Shaping a minibinder against the flagellar protein FliL

The binder covers a surface of FliL, a flagellar protein from Gammaproteobacteria, where several strands lie beside a helix, presenting aromatic and aliphatic side chains among charged ones. It is an 83-residue minibinder that meets this surface with its first, third and fourth helices. All structures and shifts in binding described here come from computation, with none tested by experiment.

Target sequence: MKTRFLRLASACALVITLVSSSPAFAQAKDNYAYIGVEPEIVTNYIGASARKLGYIRVTIELMINNVDQLEIAEHHMPLLRATAIEILGAQTGDKVKSLTGREEIRRAILTALQTLMKEETGSEVVKDVIFTKYLYQS

Starting binder: NESEEEREKREERERRQEKFSEAREKLKGDFKATLPYLKKAIEEGDDELANFLITYAEPRYPSASDENRKELEELVEEFERLQ

Predicted starting complex, target first:
Amino acid sequence: MKTRFLRLASACALVITLVSSSPAFAQAKDNYAYIGVEPEIVTNYIGASARKLGYIRVTIELMINNVDQLEIAEHHMPLLRATAIEILGAQTGDKVKSLTGREEIRRAILTALQTLMKEETGSEVVKDVIFTKYLYQS
Amino acid sequence: NESEEEREKREERERRQEKFSEAREKLKGDFKATLPYLKKAIEEGDDELANFLITYAEPRYPSASDENRKELEELVEEFERLQ
């Protein structure tokens, strides 16, 4: 112990033990948290066929870097959701329907949400964007 | 002051994400190994897991073998037909 404030070794050991045993699995696998971008997003995309309106139904879940950031992500959810809707609505039908285009859309959403959260809070907050539903109809 | 509806959605999300976390841990980014997992999810009608696995595979798609890329494309086409 290099300084007088580091009698922490004993107290920290107890606190660390209690914290380590708090997760249901008692494992340090992840400290990620997840939130839904709810309700599901239903929006038109720029269709290739004028006779048949294209639309997409997407359910998004966000992986949050740390459970401690969950509340701040929830606070910004209306802005996060609006941003995801705007990006989806700007896509072409070719991009929406292709495997590579789907991944480009996912990463565009992720980057936009990270930029937004960094501007609003100083941290990216969002680790990943997960599509749990991705259904298009042409 | 979480409503019962909100609790049910949260619990469902937690179960879903636990399943995805288990898949991530077993697969460890292996593109080829993801394919039988995706096939099983499609066969069982687990659409959320199928969507997760498609996303999980995508970053590694460009560097995968021709055979494995073709298999992913066929699985995705089958999944989309079932939607």

The first design puts tyrosine in place of Gln17, phenylalanine in place of Glu18 and proline in place of Thr55. Gln17 touches target Tyr34 and hydrogen-bonds to target Glu61, Glu18 has no steady partner, and Thr55 rests against target Arg106. The modelled interaction gets much weaker, and no reliable pose emerges. Proline may disturb the third helix, although its effect cannot be separated from the others.

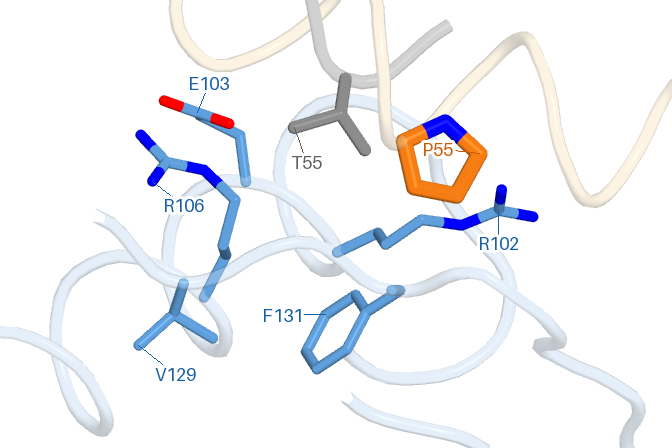
Proline (orange, new) in place of binder Thr55 (gray, old), with target residues including Arg102, Glu103 and Arg106 in blue. Dashes in these pictures mark polar contacts in a single prediction; some don't hold up in repeat predictions, and the text doesn't count them.

The next design has valine in place of Gln17, tyrosine in place of Glu48, which touches target Thr132, and methionine in place of Ile54, which touches target Arg102. It is expected to be a far weaker binder. Its placement is uncertain, but valine's inability to hydrogen-bond to target Glu61 may contribute.

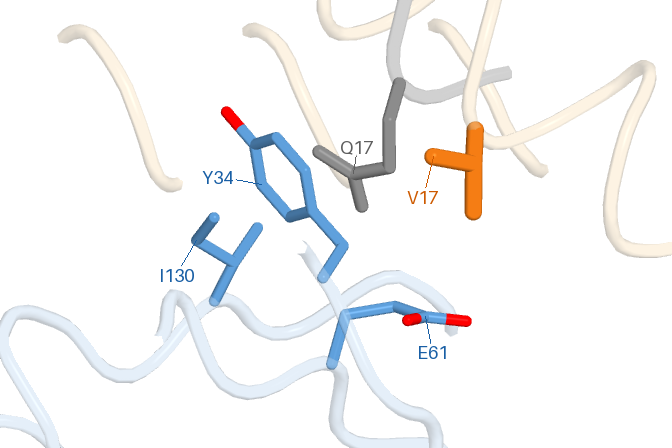
Valine in place of binder Gln17, with target Tyr34, Glu61 and Ile130.

Lysine in place of Arg13 alters a residue that pairs with target Glu38 and touches Ile35 and Glu61, while alanine in place of Pro59 alters one lying against target Glu103. Predicted binding weakens sharply, leaving no dependable structure to explain why.

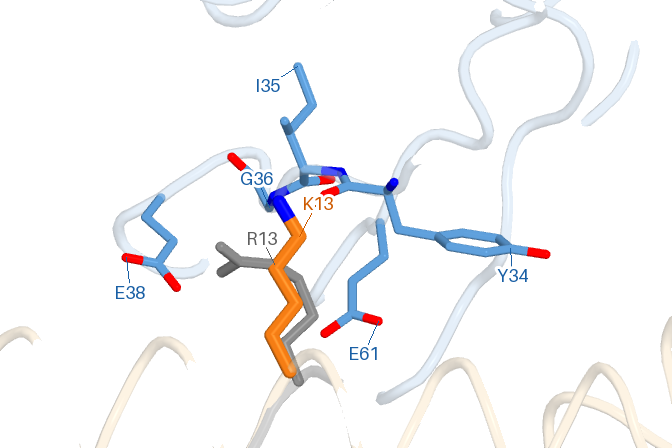
Lysine in place of binder Arg13, with target Ile35, Glu38 and Glu61.

Arginine in place of Phe20 comes with glutamine in place of Glu80. Phe20 covers target Ile130 and Thr132, and Glu80 hydrogen-bonds to target Tyr136. The modelled interaction is much weaker. Arg20 forms a salt bridge with target Glu61, but the ring's packing, the Tyr136 hydrogen bond and binder Arg13's contacts disappear, probably outweighing that gain.

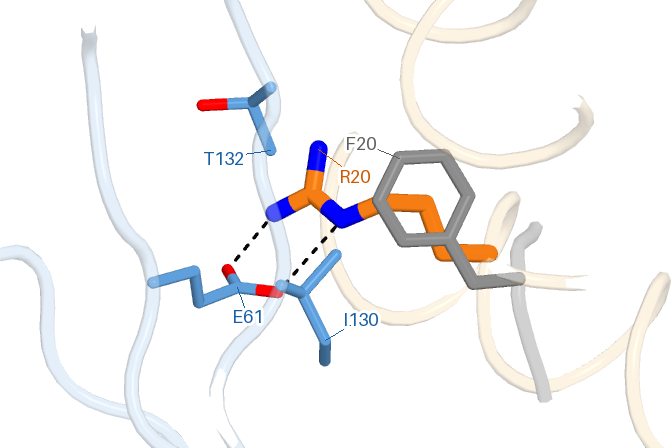
Arginine in place of binder Phe20, with target Glu61, Ile130 and Thr132.

The starting binder next receives asparagine in place of Ser21, which has no steady contact, alanine in place of Glu48, beside target Thr132, and aspartate in place of Thr55, beside target Arg106. The modelled interaction gets much stronger, and this design becomes the running best. Asn21 hydrogen-bonds to target Tyr34, Ala48 still touches Thr132, and Asp55 forms a salt bridge with target Arg102 despite the like charge of neighbouring Glu103. Binder Arg24 also gains contacts with target Met63 and Asp128. The new polar pairings plausibly anchor both helices, though no single mutation can be credited.

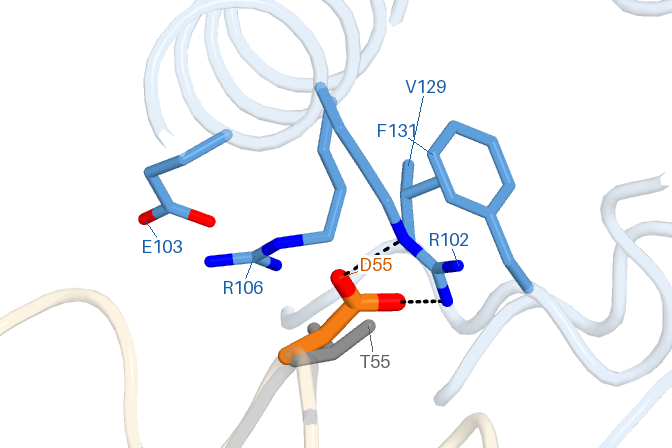
Aspartate in place of binder Thr55, with target Arg102, Glu103 and Arg106.

On this background come tyrosine in place of Arg16, which pairs with target Glu61, and methionine in place of Gln83, which touches target Leu135. A far weaker binder is expected. It cannot be placed reliably, and losing the salt bridge is one likely cause.

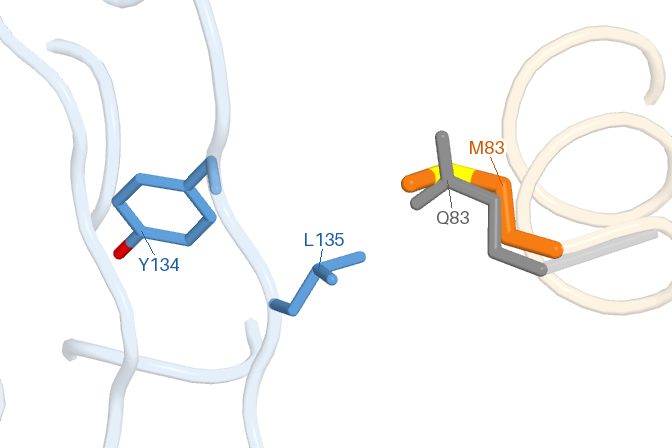
Methionine in place of binder Gln83, with target Tyr134 and Leu135.

Another design puts leucine in place of both Ile54 and Asp55, and glycine in place of Glu58. On the target helix, Ile54 grazes Leu99 and Arg102, Asp55 pairs with Arg102, and Glu58 lies against Leu99 and Glu103. The modelled interaction gets weaker. Leu54 meets target Leu99 and Leu55 meets target Arg102, Arg106 and Phe131, but this packing apparently cannot repay the lost salt bridge and the contacts that glycine gives up.

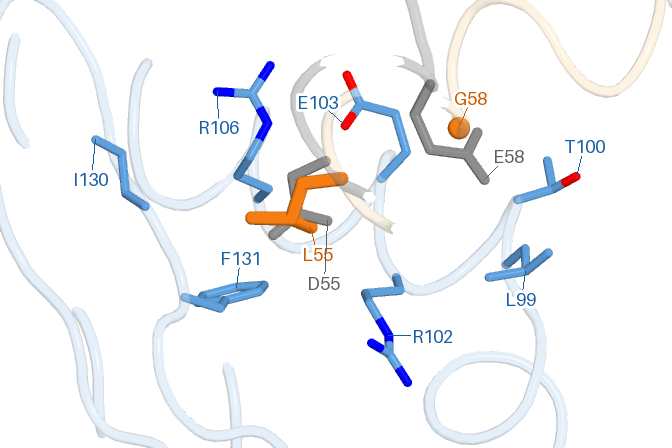
Leucine in place of binder Asp55 and glycine in place of Glu58, with target Leu99, Arg102, Glu103 and Arg106.

Valine in place of Ile54 and proline in place of Asp55 revisit the same neighbours of target Arg102. This is expected to be a weaker binder than the running best. Val54 touches Arg102, while Pro55 only brushes target Glu103 and Arg106, again suggesting that the salt bridge matters.

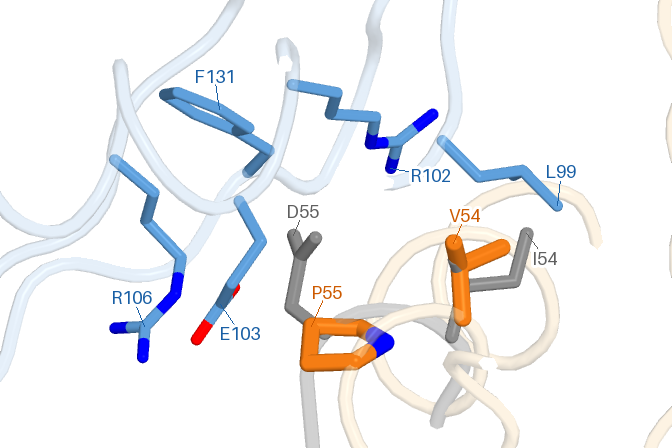
Proline in place of binder Asp55 and valine in place of Ile54, with target Leu99, Arg102 and Arg106.

Next come asparagine in place of Arg24, which lies on target Met63 and pairs with Asp128, and tryptophan in place of Glu73, which scarcely reaches target Leu99. The computed interaction becomes much weaker, with no settled pose. Asparagine is short and neutral, so it probably cannot take over arginine's role.

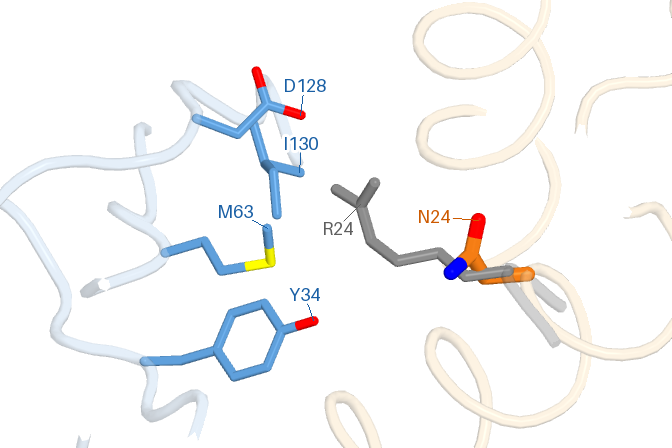
Asparagine in place of binder Arg24, with target Tyr34, Met63 and Asp128.

Glutamate in place of Arg16, isoleucine in place of Gln17 and leucine in place of Glu73 change residues facing target Glu61, Tyr34 and Leu99, respectively. Binding is predicted to be far weaker. The arrangement is uncertain, but an acid at binder position 16 would be expected to repel Glu61.

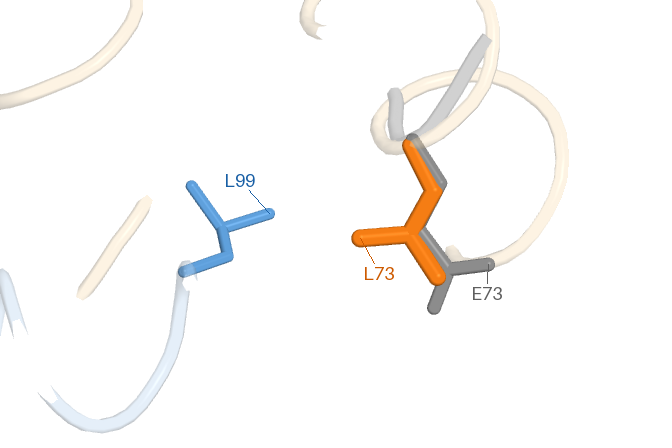
Leucine in place of binder Glu73, with target Leu99.

Lysine in place of Arg13 returns, now with histidine in place of Gln17. In the running best, Arg13 only grazes target Glu38, and Gln17 rests on target Tyr34. The modelled interaction gets stronger, and both mutations are carried forward. Lys13 forms a salt bridge with Glu38, while His17 keeps the Tyr34 contact and hydrogen-bonds to target Glu61. Histidine's polar ring seems suited to a site with both aromatic and acidic neighbours. Since the same lysine appeared in a design that fared poorly, its value may depend on context.

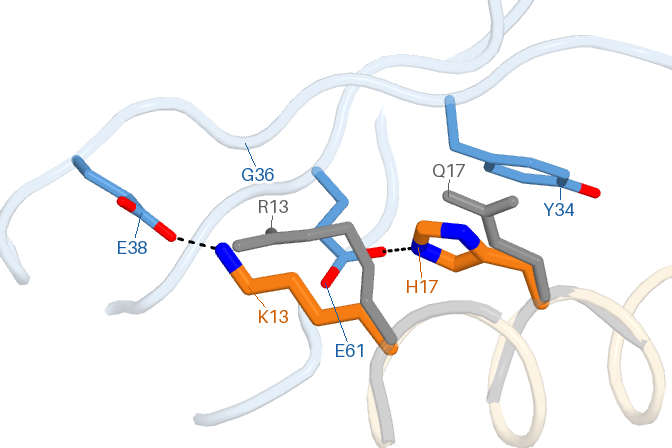
Histidine in place of binder Gln17 and lysine in place of Arg13, with target Tyr34, Glu38 and Glu61.

The following design has lysine in place of both Arg16 and Glu80, the partners of target Glu61 and Tyr136. It is expected to be a much weaker binder. Lys16 keeps the salt bridge and touches target Thr132, whereas Lys80 lies against Tyr136 without a hydrogen bond. That missing bond may contribute, but the contacts hardly explain so large a drop.

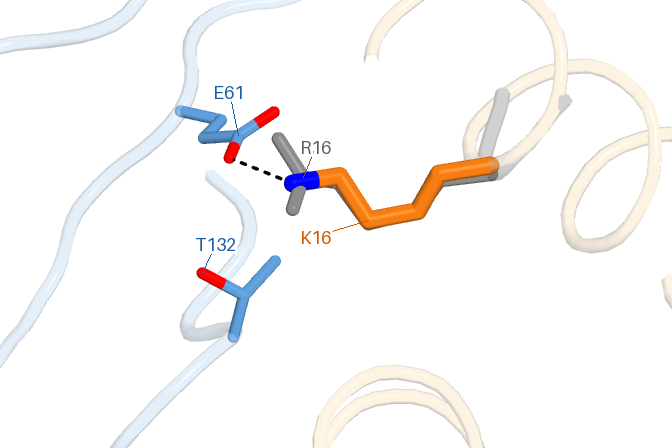
Lysine in place of binder Arg16, with target Glu61 and Thr132.

Arginine in place of His17, proline in place of Arg24 and lysine in place of Glu25 all fall in the first helix. His17 engages target Tyr34 and Glu61, Arg24 engages target Met63 and Asp128, and Glu25 has no regular partner. The modelled interaction weakens greatly and the binder shifts. Arg17 retains only Tyr34, Pro24 makes no steady contact, and Lys25 approaches target Lys29. Lost pairings, charge repulsion and helix distortion could all contribute.

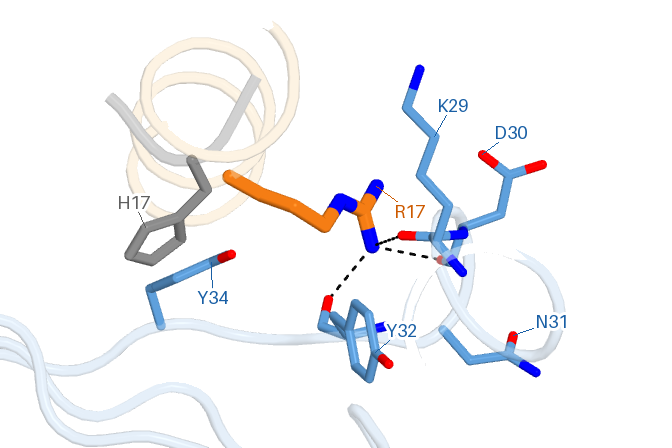
Arginine in place of binder His17, with target Lys29, Tyr32 and Tyr34.

Methionine in place of Asn21 accompanies tryptophan in place of Asn51. Asn21 hydrogen-bonds to target Tyr34, and Asn51 to target Arg102 and the backbone of Thr132. The prediction is for a far weaker binder. Met21 touches target Tyr32 and Tyr34, and Trp51 spreads across target Arg102, Thr132, Lys133 and Tyr134, but the hydrogen bonds are gone. Broader packing appears a poor substitute for them.

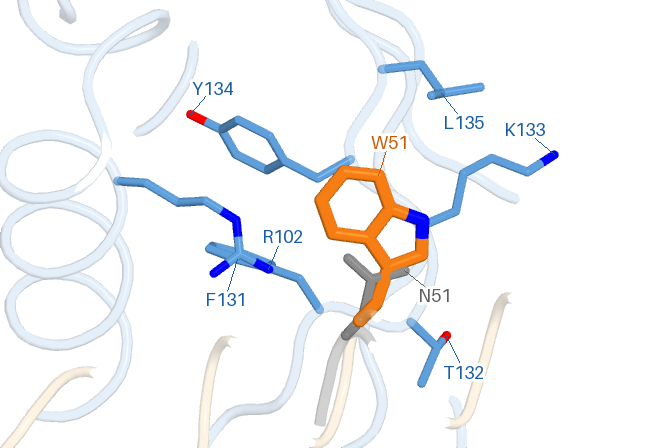
Tryptophan in place of binder Asn51, with target Arg102, Thr132, Lys133 and Tyr134.

Tyrosine in place of Arg16, the partner of target Glu61, is next combined with asparagine in place of Asp47 and leucine in place of Ala48. Asp47 skims target Thr132, and Ala48 sits against it. The modelled interaction gets much weaker, without a trustworthy pose. Tyrosine again removes the charge needed for a salt bridge, and leucine may crowd Thr132.

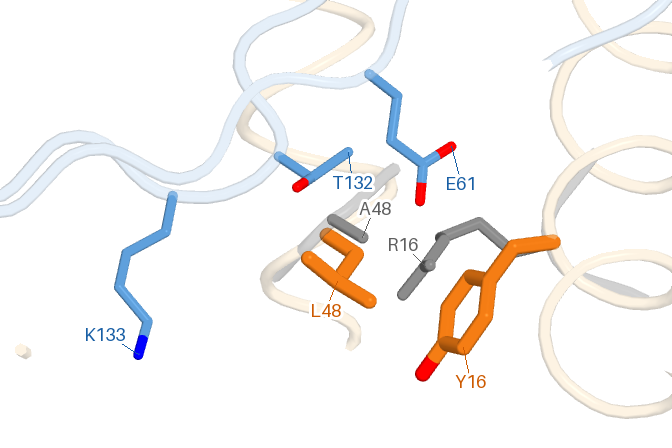
Leucine in place of binder Ala48 and tyrosine in place of Arg16, with target Glu61, Thr132 and Lys133.

Isoleucine in place of Phe20 is paired with methionine in place of Glu58. Phe20 contacts target Tyr34, Ile130 and Thr132, and Glu58 contacts target Leu99 and Glu103. This design is expected to be a stronger binder and becomes the running best. Ile20 keeps Tyr34 and Ile130, while Met58 adds target Thr100 to the contacts glutamate made. Methionine probably suits the nonpolar Leu99 and removes an acid from beside Glu103, though either mutation could supply the gain.

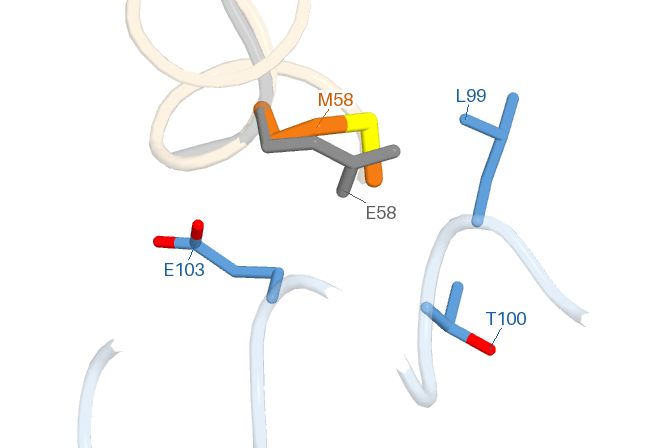
Methionine in place of binder Glu58, with target Leu99, Thr100 and Glu103.

That design is the best overall, carrying Lys13, His17, Ile20, Asn21, Ala48, Asp55 and Met58 as its changes. Its interface is modelled with confidence, and it is predicted to bind far more strongly than the starting binder.

Final binder: NESEEEREKREEKERRHEKINEAREKLKGDFKATLPYLKKAIEEGDDALANFLIDYAMPRYPSASDENRKELEELVEEFERLQ

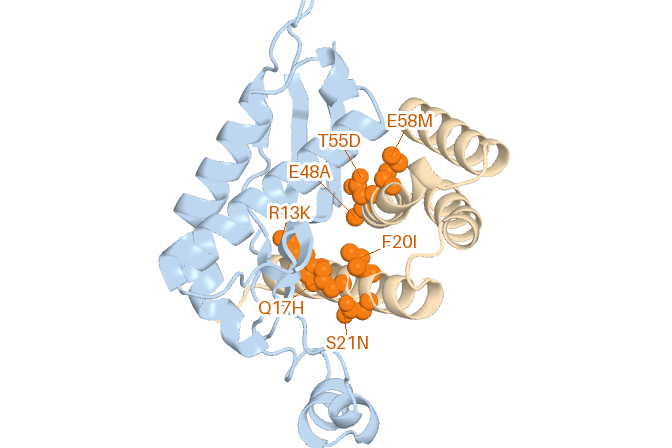
The final complex, with the target pale blue, the binder pale orange and side chains that differ from the start as orange spheres.

Against FliL, the predictions favor matched charges and hydrogen bonds around modest nonpolar contacts. In the binder's first helix, this means positive Lys13, Arg16 and Arg24 facing target Glu38, Glu61 and Asp128, hydrogen-bonding His17 and Asn21 near target Glu61 and Tyr34, and a hydrophobic residue at position 20 over target Ile130. In the third helix, they favor a small Ala48, Asn51 and Asp55 to engage target Arg102, and an uncharged Met58 beside target Leu99. In the fourth, Leu72 and Val76 cover that same leucine, while Glu80 hydrogen-bonds to target Tyr136. Because the mutations came in groups, these individual preferences remain inferences. The predictions argue against introducing proline into the contacting helices, breaking the charge pairs, or trading well-placed hydrogen bonds for bulk.